# Side-chain requirements of a minibinder against a Pseudoalteromonas thermostable hemolysin

The chosen site on the thermostable hemolysin of Pseudoalteromonas posed a mixed chemical problem. A binder had to cover nonpolar helical surfaces bordered by lysine and arginine, while also satisfying the backbone hydrogen-bonding groups of an exposed strand. The starting design, a 68-residue minibinder, presented two helices followed by a short strand and a tail.

Target sequence: MLSVQQSHQTQVQEPAFVCTREGGQLRDRLERNIKQGFAAAYDAKISQFMPLLCELNIDDELCTLGLRSASQPLFIEQYLPASIEHFVGAKREHIFELGNLCSTHRKATLAHFVLMNEALYQVGAKYLVFCATRKVRALLKMLGVNCKEIGVANAQALQDPASWGSYYDNQPTICVVDLNEAHQRVLNTPVLFNIKQQCLQSSRELAVFLEVL

Starting binder sequence: DDDDDADYDEAYEKMQDLFERFDRLYERKKKSKDGDDDEFFEELEELFDEFYELLDEFMGDGVFLEPM

Co-folded model of the target and the binder:
Amino acid sequence: MLSVQQSHQTQVQEPAFVCTREGGQLRDRLERNIKQGFAAAYDAKISQFMPLLCELNIDDELCTLGLRSASQPLFIEQYLPASIEHFVGAKREHIFELGNLCSTHRKATLAHFVLMNEALYQVGAKYLVFCATRKVRALLKMLGVNCKEIGVANAQALQDPASWGSYYDNQPTICVVDLNEAHQRVLNTPVLFNIKQQCLQSSRELAVFLEVL
Amino acid sequence: DDDDDADYDEAYEKMQDLFERFDRLYERKKKSKDGDDDEFFEELEELFDEFYELLDEFMGDGVFLEPM
């Protein structure tokens, strides 16, 4: 349908947030950004994408990520000896998986995490699960976010591990974040709360997509 | 690198110190009267700059998570 050109009438730089499900020019662009990012970082050839993709642009920094509901099978369940609900105390409809994360730098990445956390909290999600490298786990610790490690992401569990290039050299681990705990951390951490308040409209937009996911 | 754990511990301590500085700034704002907003926002901007500089040292390569 229409492109995003009509949203650029103002002279003020504001965060730009977009979400999409499958299909369309926006979806194709987000998928290309993810492919290019993983190829540059890991020599990986990504061909699978989350049903919901979104992108935040702050000060010319981009962070693209994807989300799925555990009402469908999760990618990380390939690594686990049991379904995800056996590792967390919640129904699958309250569990979401994060993936396809591709970001350039600090502001967009952090802001996207914060706005995503708020959106997930608004829709009643209890747990966010994802596969994270050591660096990402250390970042979460630095921000005061508790991350429960429930398994090692062994590349041998995948059908085509070579397509991921060097990603598994980074010792990725299956992680669970309690979204109620993360919400309280944001409320009690002034820098994170300030970011949350700046991104409330984007969080509300994401929540609309999450409710029908 | 074998020194990555020591670097992460140092970054963690710097971030906790920075969070405490944010807390003190907001507590001063709560106790101040009107007319101090310009100084508050100026100090807040400086703290955000330091915060993002610390993140930039840590996140220079970008952040990537496995999809499916």

All structures and binding outcomes described here came from computation, and none from experiment. Each mutant was built on the best design then available, called the reference, and compared with it.

## The N-terminus, the strand and its flanks

For the D2E mutant, the predicted binding affinity held steady. Neither aspartate nor glutamate at this position in the binder's N-terminal loop made a lasting contact with the target, so the extra methylene had nothing to act on.

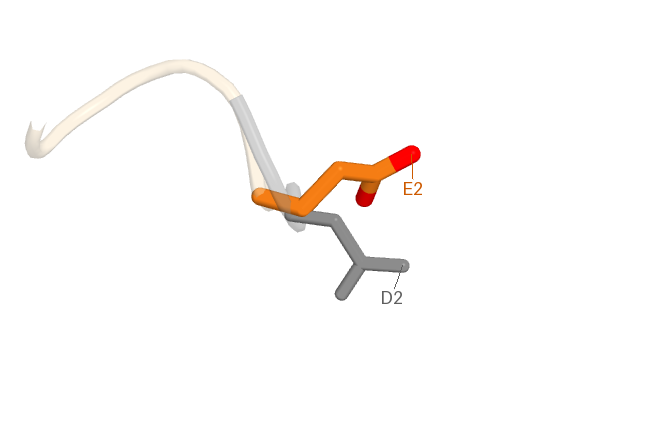
The D2E swap, with the old side chain in gray and the new one in orange; target residues, blue in the close-ups, are too distant to appear here. Only one of the repeated predictions is pictured each time, with dashes for its possible hydrogen bonds; the text follows the consensus of the predictions, so the two can differ.

What L65F produced, in the binder's strand, was unaltered binding in the model. The leucine had rested among the target's L98, L101, F130, A132 and V136. Phenylalanine exchanged A132 for F113 and kept the backbone pairing with target L101. This hydrophobic pocket apparently had room for a ring but did not reward the added bulk.

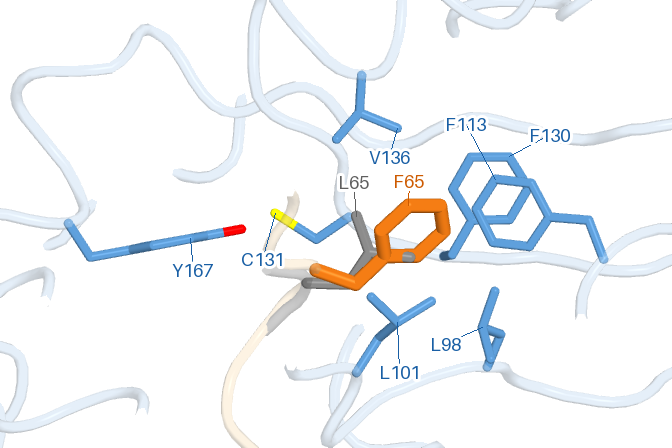
L65F among target residues L98, L101, F113, F130 and V136.

Given F58H, in its second helix, the binder was expected to bind no differently. Phenylalanine had covered the target's A138, L139 and M142, whereas the smaller, more polar histidine reached only M142. Gains elsewhere, including a hydrogen bond from the backbone of binder M59 to target K135, may have offset the loss.

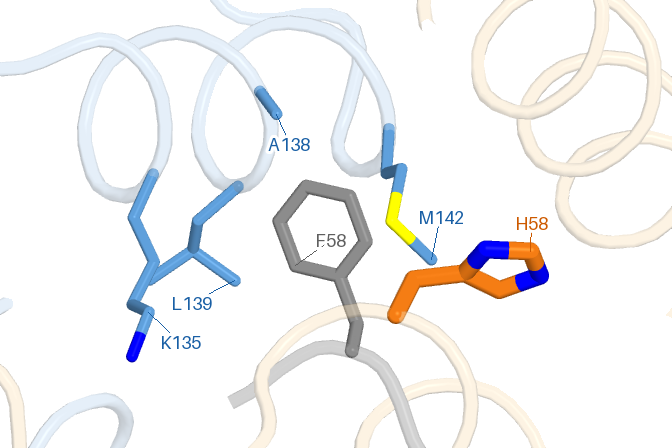
F58H beside target residues K135, A138, L139 and M142.

G62D was computed to be binding-neutral. In the loop leading into the binder's strand, glycine had only grazed the target's S103, T104 and K135, and aspartate formed a salt bridge with K135. Ion pairs near solvent often barely repay the cost of shedding water, which could explain the lack of benefit.

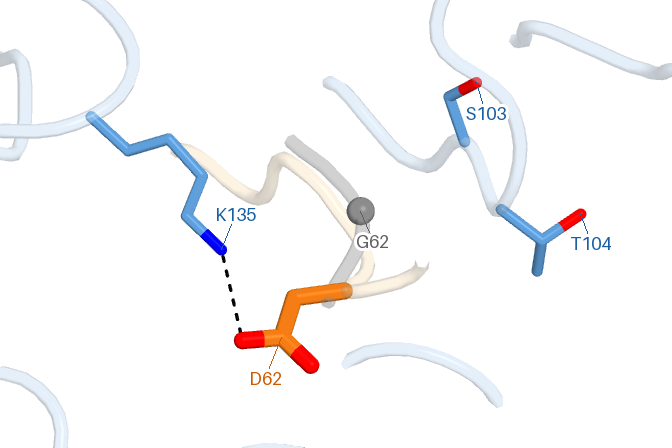
G62D with target residues S103, T104 and K135.

With E66R, in the binder's tail, the modelled interaction was undisturbed. Glutamate had hydrogen-bonded to the target's Y79 and Y168. Arginine gave up those bonds, still lay against F75, C131, W164 and Y167, and added a backbone hydrogen bond with target N100. Tolerance of a charge reversal suggested that the acid was not essential. The starting design remained the reference.

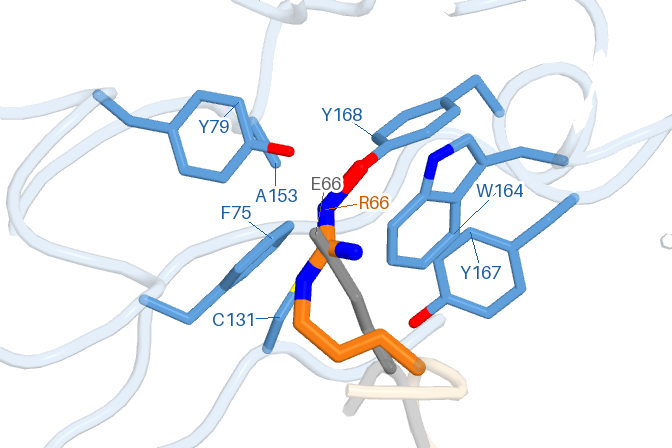
E66R near target residues F75, Y79, C131, W164, Y167 and Y168.

## The helical face

For E53A, the computed affinity stayed level. This position on the binder's second helix had no persistent partner on the target with either side chain. The hydrogen bond from binder Q16 to the backbone of target M142 disappeared in this model, while binder A11 and M68 picked up nonpolar contacts, with no net effect.

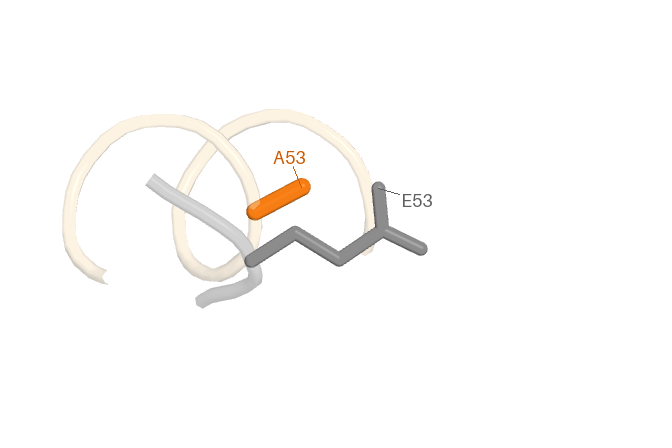
E53A, with no target residue near enough to be drawn.

The F19Y swap, in the binder's first helix, yielded essentially the same predicted binding. Tyrosine preserved the ring's contacts with the target's L143, T189 and V191, reached R185, and hydrogen-bonded to the backbone of L143. The hydroxyl probably just traded a bond to water for one to protein.

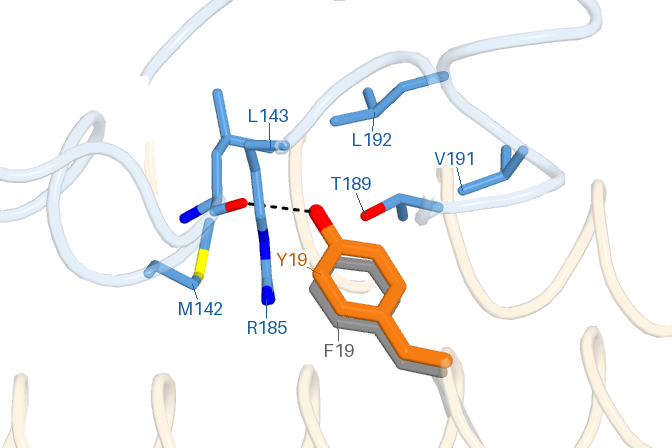
F19Y with target residues L143, R185, T189 and V191.

With F58L, the binder was likely to hold the target about as well as before. Like histidine, leucine retained target M142 and lost A138 and L139. Since chemically different replacements behaved alike, the wider reach of phenylalanine appeared dispensable. None of these swaps was carried forward.

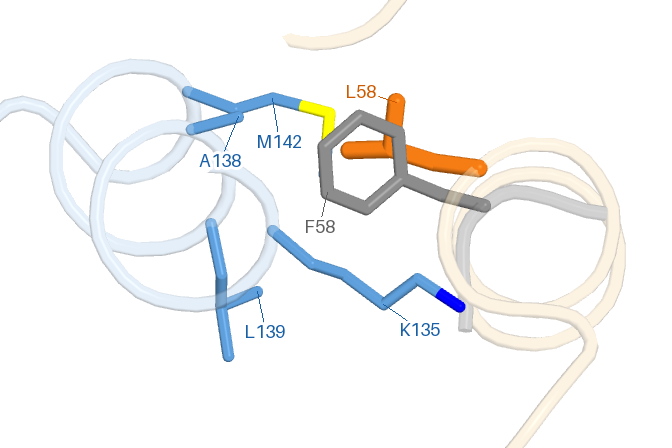
F58L alongside target residues K135, A138, L139 and M142.

Y52W was a predicted gain for binding. Tyrosine, on the binder's second helix, had lain against the target's R106 and K107, with its backbone hydrogen-bonded to R106. Tryptophan lost that bond but kept both neighbors and extended to L110 and I195. The larger indole plausibly suited a spot where the aliphatic stems of basic residues adjoined a hydrophobic patch. The advantage held even though the binder's first helix lost some contact with target P190 and V191, and this mutant became the reference.

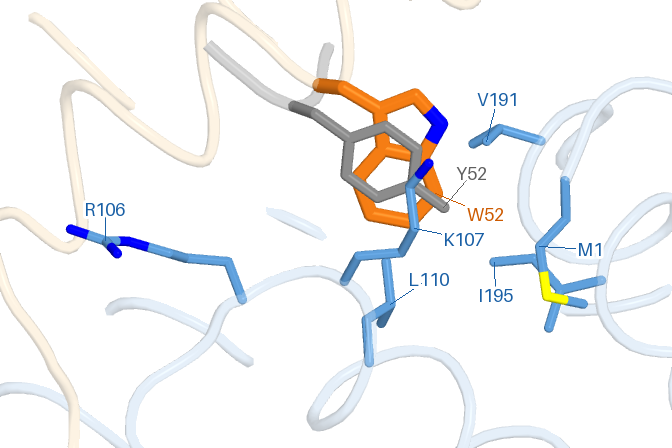
Y52W among target residues R106, K107, L110 and I195.

## The strand pocket and the first helix

Due to L65I, the modelled interaction was reinforced. In the reference carrying W52, the binder's leucine touched only target L101 and V136. Isoleucine also engaged L98, F113 and F130, and its backbone paired with N100 as well as L101. Phenylalanine had reached the same side chains without benefit, albeit in the earlier background, so pocket contact alone was an unlikely explanation. More probably, the β-branched isoleucine favored the extended conformation needed for strand pairing. The swap joined Y52W in the reference.

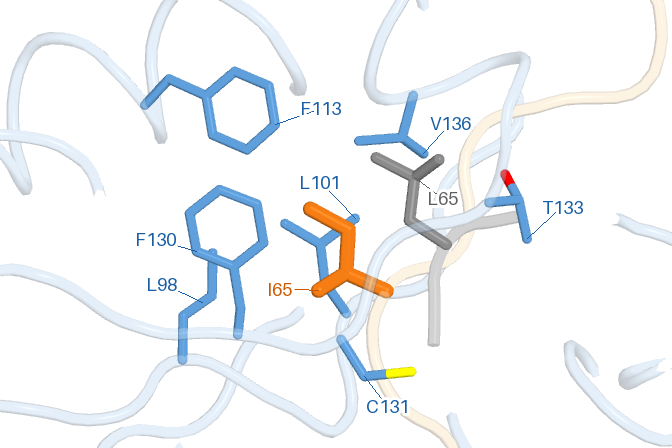
L65I surrounded by target residues L98, L101, F113, F130 and V136.

For the F22I mutant, the expected affinity was little changed. Both side chains, projecting from the binder's first helix, met the target's P190. An aliphatic group seemed to cover that proline as adequately as a ring, and the reference was kept.

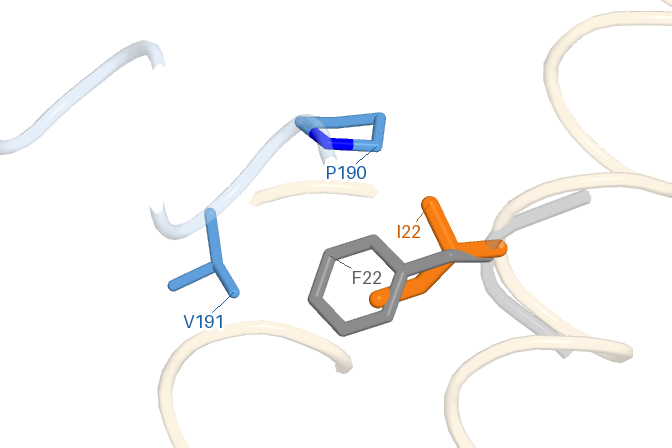
F22I next to target residues P190 and V191.

What Q16G produced was weaker predicted binding. The binder's glutamine had hydrogen-bonded to the backbone of target M142, and glycine made no lasting contact. That bond had also vanished in the E53A mutant without penalty, so its loss may not have been the whole cause. Glycine is a poor helix former and could also have loosened the first helix. The swap was discarded.

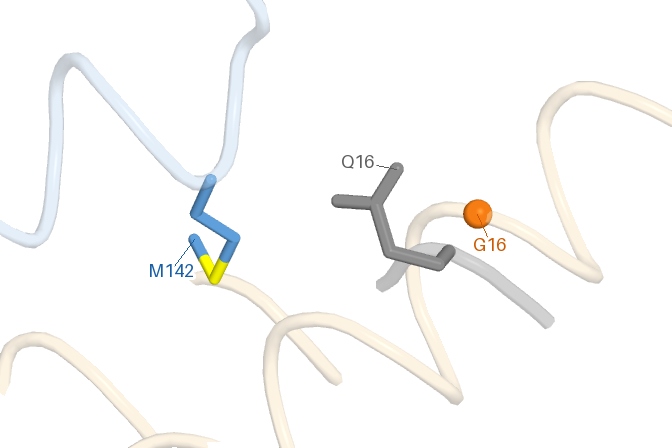
Q16G opposite target residue M142.

## The tail and its surroundings

Given A11L and M68I together, the binder was predicted to bind the target worse. At position 11 of its first helix, leucine only brushed target M142, as alanine had. At its C-terminus, isoleucine kept the target's Q48 and F75 but lost M50, and the backbone of binder E66 exchanged a hydrogen bond with target C131 for one with Y167. A shorter, branched side chain may have fitted the terminal site less well than flexible methionine, but neither swap was tested alone. Both were dropped.

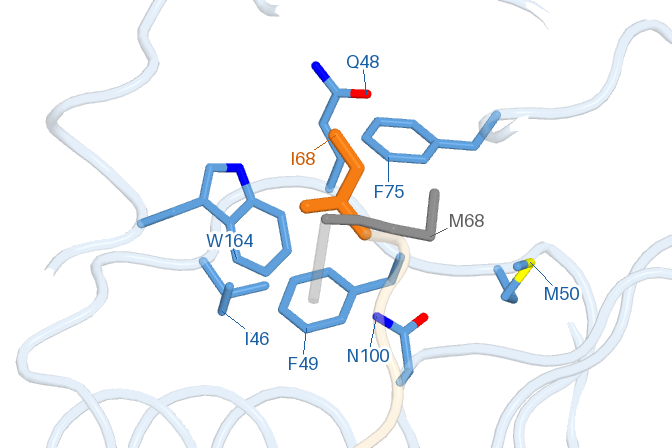
M68I with target residues Q48, F49, M50 and F75.

The combination of V63I and E66G was a computed gain for binding. In the binder's strand, isoleucine kept valine's backbone pairing with target S103 and its contact with T109, while extending to K135 and L139. In the current reference, binder E66 had sat close to the like-charged target E97. Glycine removed that apposition, gave up the glutamate's side-chain contacts and backbone bonds to target N100 and C131, and hydrogen-bonded through its backbone to Y167. The neighboring binder P67 left target F38 for F75 and Y79.

Fuller nonpolar contact, relief of repulsion and a more pliable tail were all plausible causes. Arginine had removed the same negative charge without benefit in the starting design, which cautioned against a purely electrostatic reading. The swaps could not be credited separately, and both entered the reference.

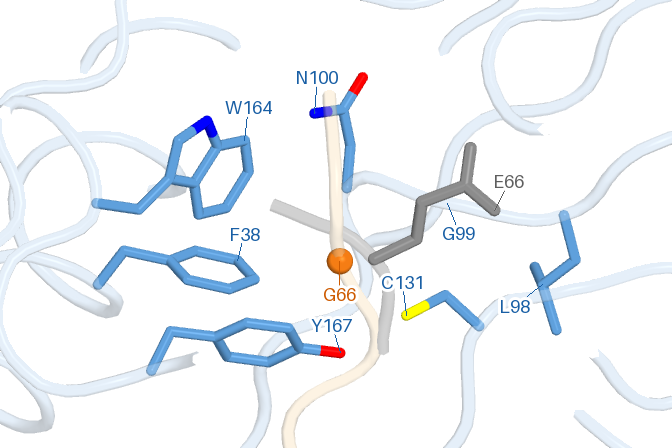
E66G near target residues G99, N100, C131, W164 and Y167.

With M68Q, the predicted interaction was undisturbed. At the binder's C-terminus, glutamine retained methionine's contacts with the target's Q48, F49, M50 and F75, along with its backbone bonds to N100. It added hydrogen bonds to target R68 and the backbone of F49, which perhaps only compensated for placing a polar amide there. Methionine was retained.

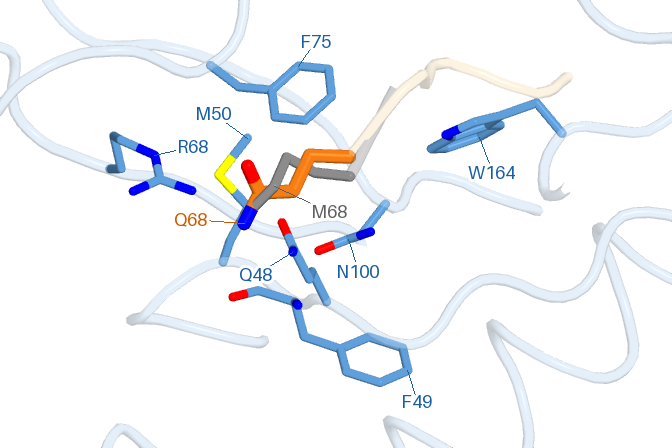
M68Q among target residues Q48, F49, M50, R68, F75 and N100.

## Requirements of the site

The best design overall carried Y52W, V63I, L65I and E66G. Its predicted binding was far better than that of the starting design, and its interface was modelled with confidence.

Final binder sequence: DDDDDADYDEAYEKMQDLFERFDRLYERKKKSKDGDDDEFFEELEELFDEFWELLDEFMGDGIFIGPM

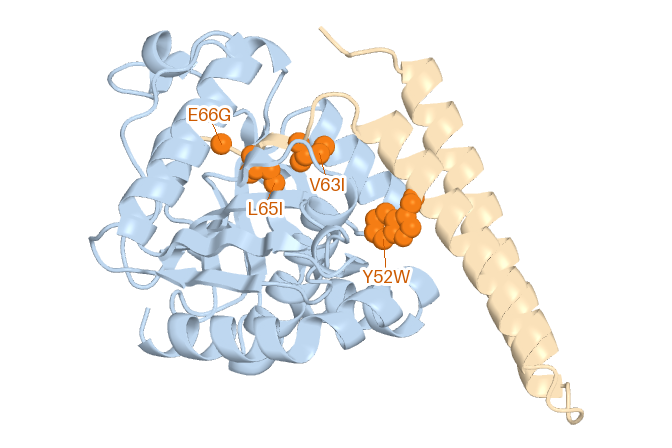
The final complex, with the target in pale blue, the binder in pale orange and the side chains that differ from the start as orange spheres.

The predictions favored a binder that paired a short strand with the target's N100, L101 and S103 and anchored it with hydrophobic side chains. Binder position 65 did best with β-branched isoleucine in the pocket around target L98, F113, F130 and V136. Isoleucine at 63 and glycine at 66 were favored as a pair. On the second helix, position 52 preferred a large aromatic spanning target R106, K107, L110 and I195.

Several unvaried binder residues also carried the modelled interface. F64 met target F38 and Y42, F48 and F51 covered the patch around target V191, and D5 and D56 formed salt bridges with target R134 and R106, respectively. Binder positions 19, 22 and 58 accepted the other sizeable side chains tried, and position 68 accepted long, unbranched ones.

The predictions argued against glycine at binder position 16, where glutamine reached the backbone of target M142, and against combining leucine at 11 with isoleucine at 68. Extra polar bonds from positions 19, 62 and 68 brought no computed advantage, nor did changes at the noncontacting positions 2 and 53.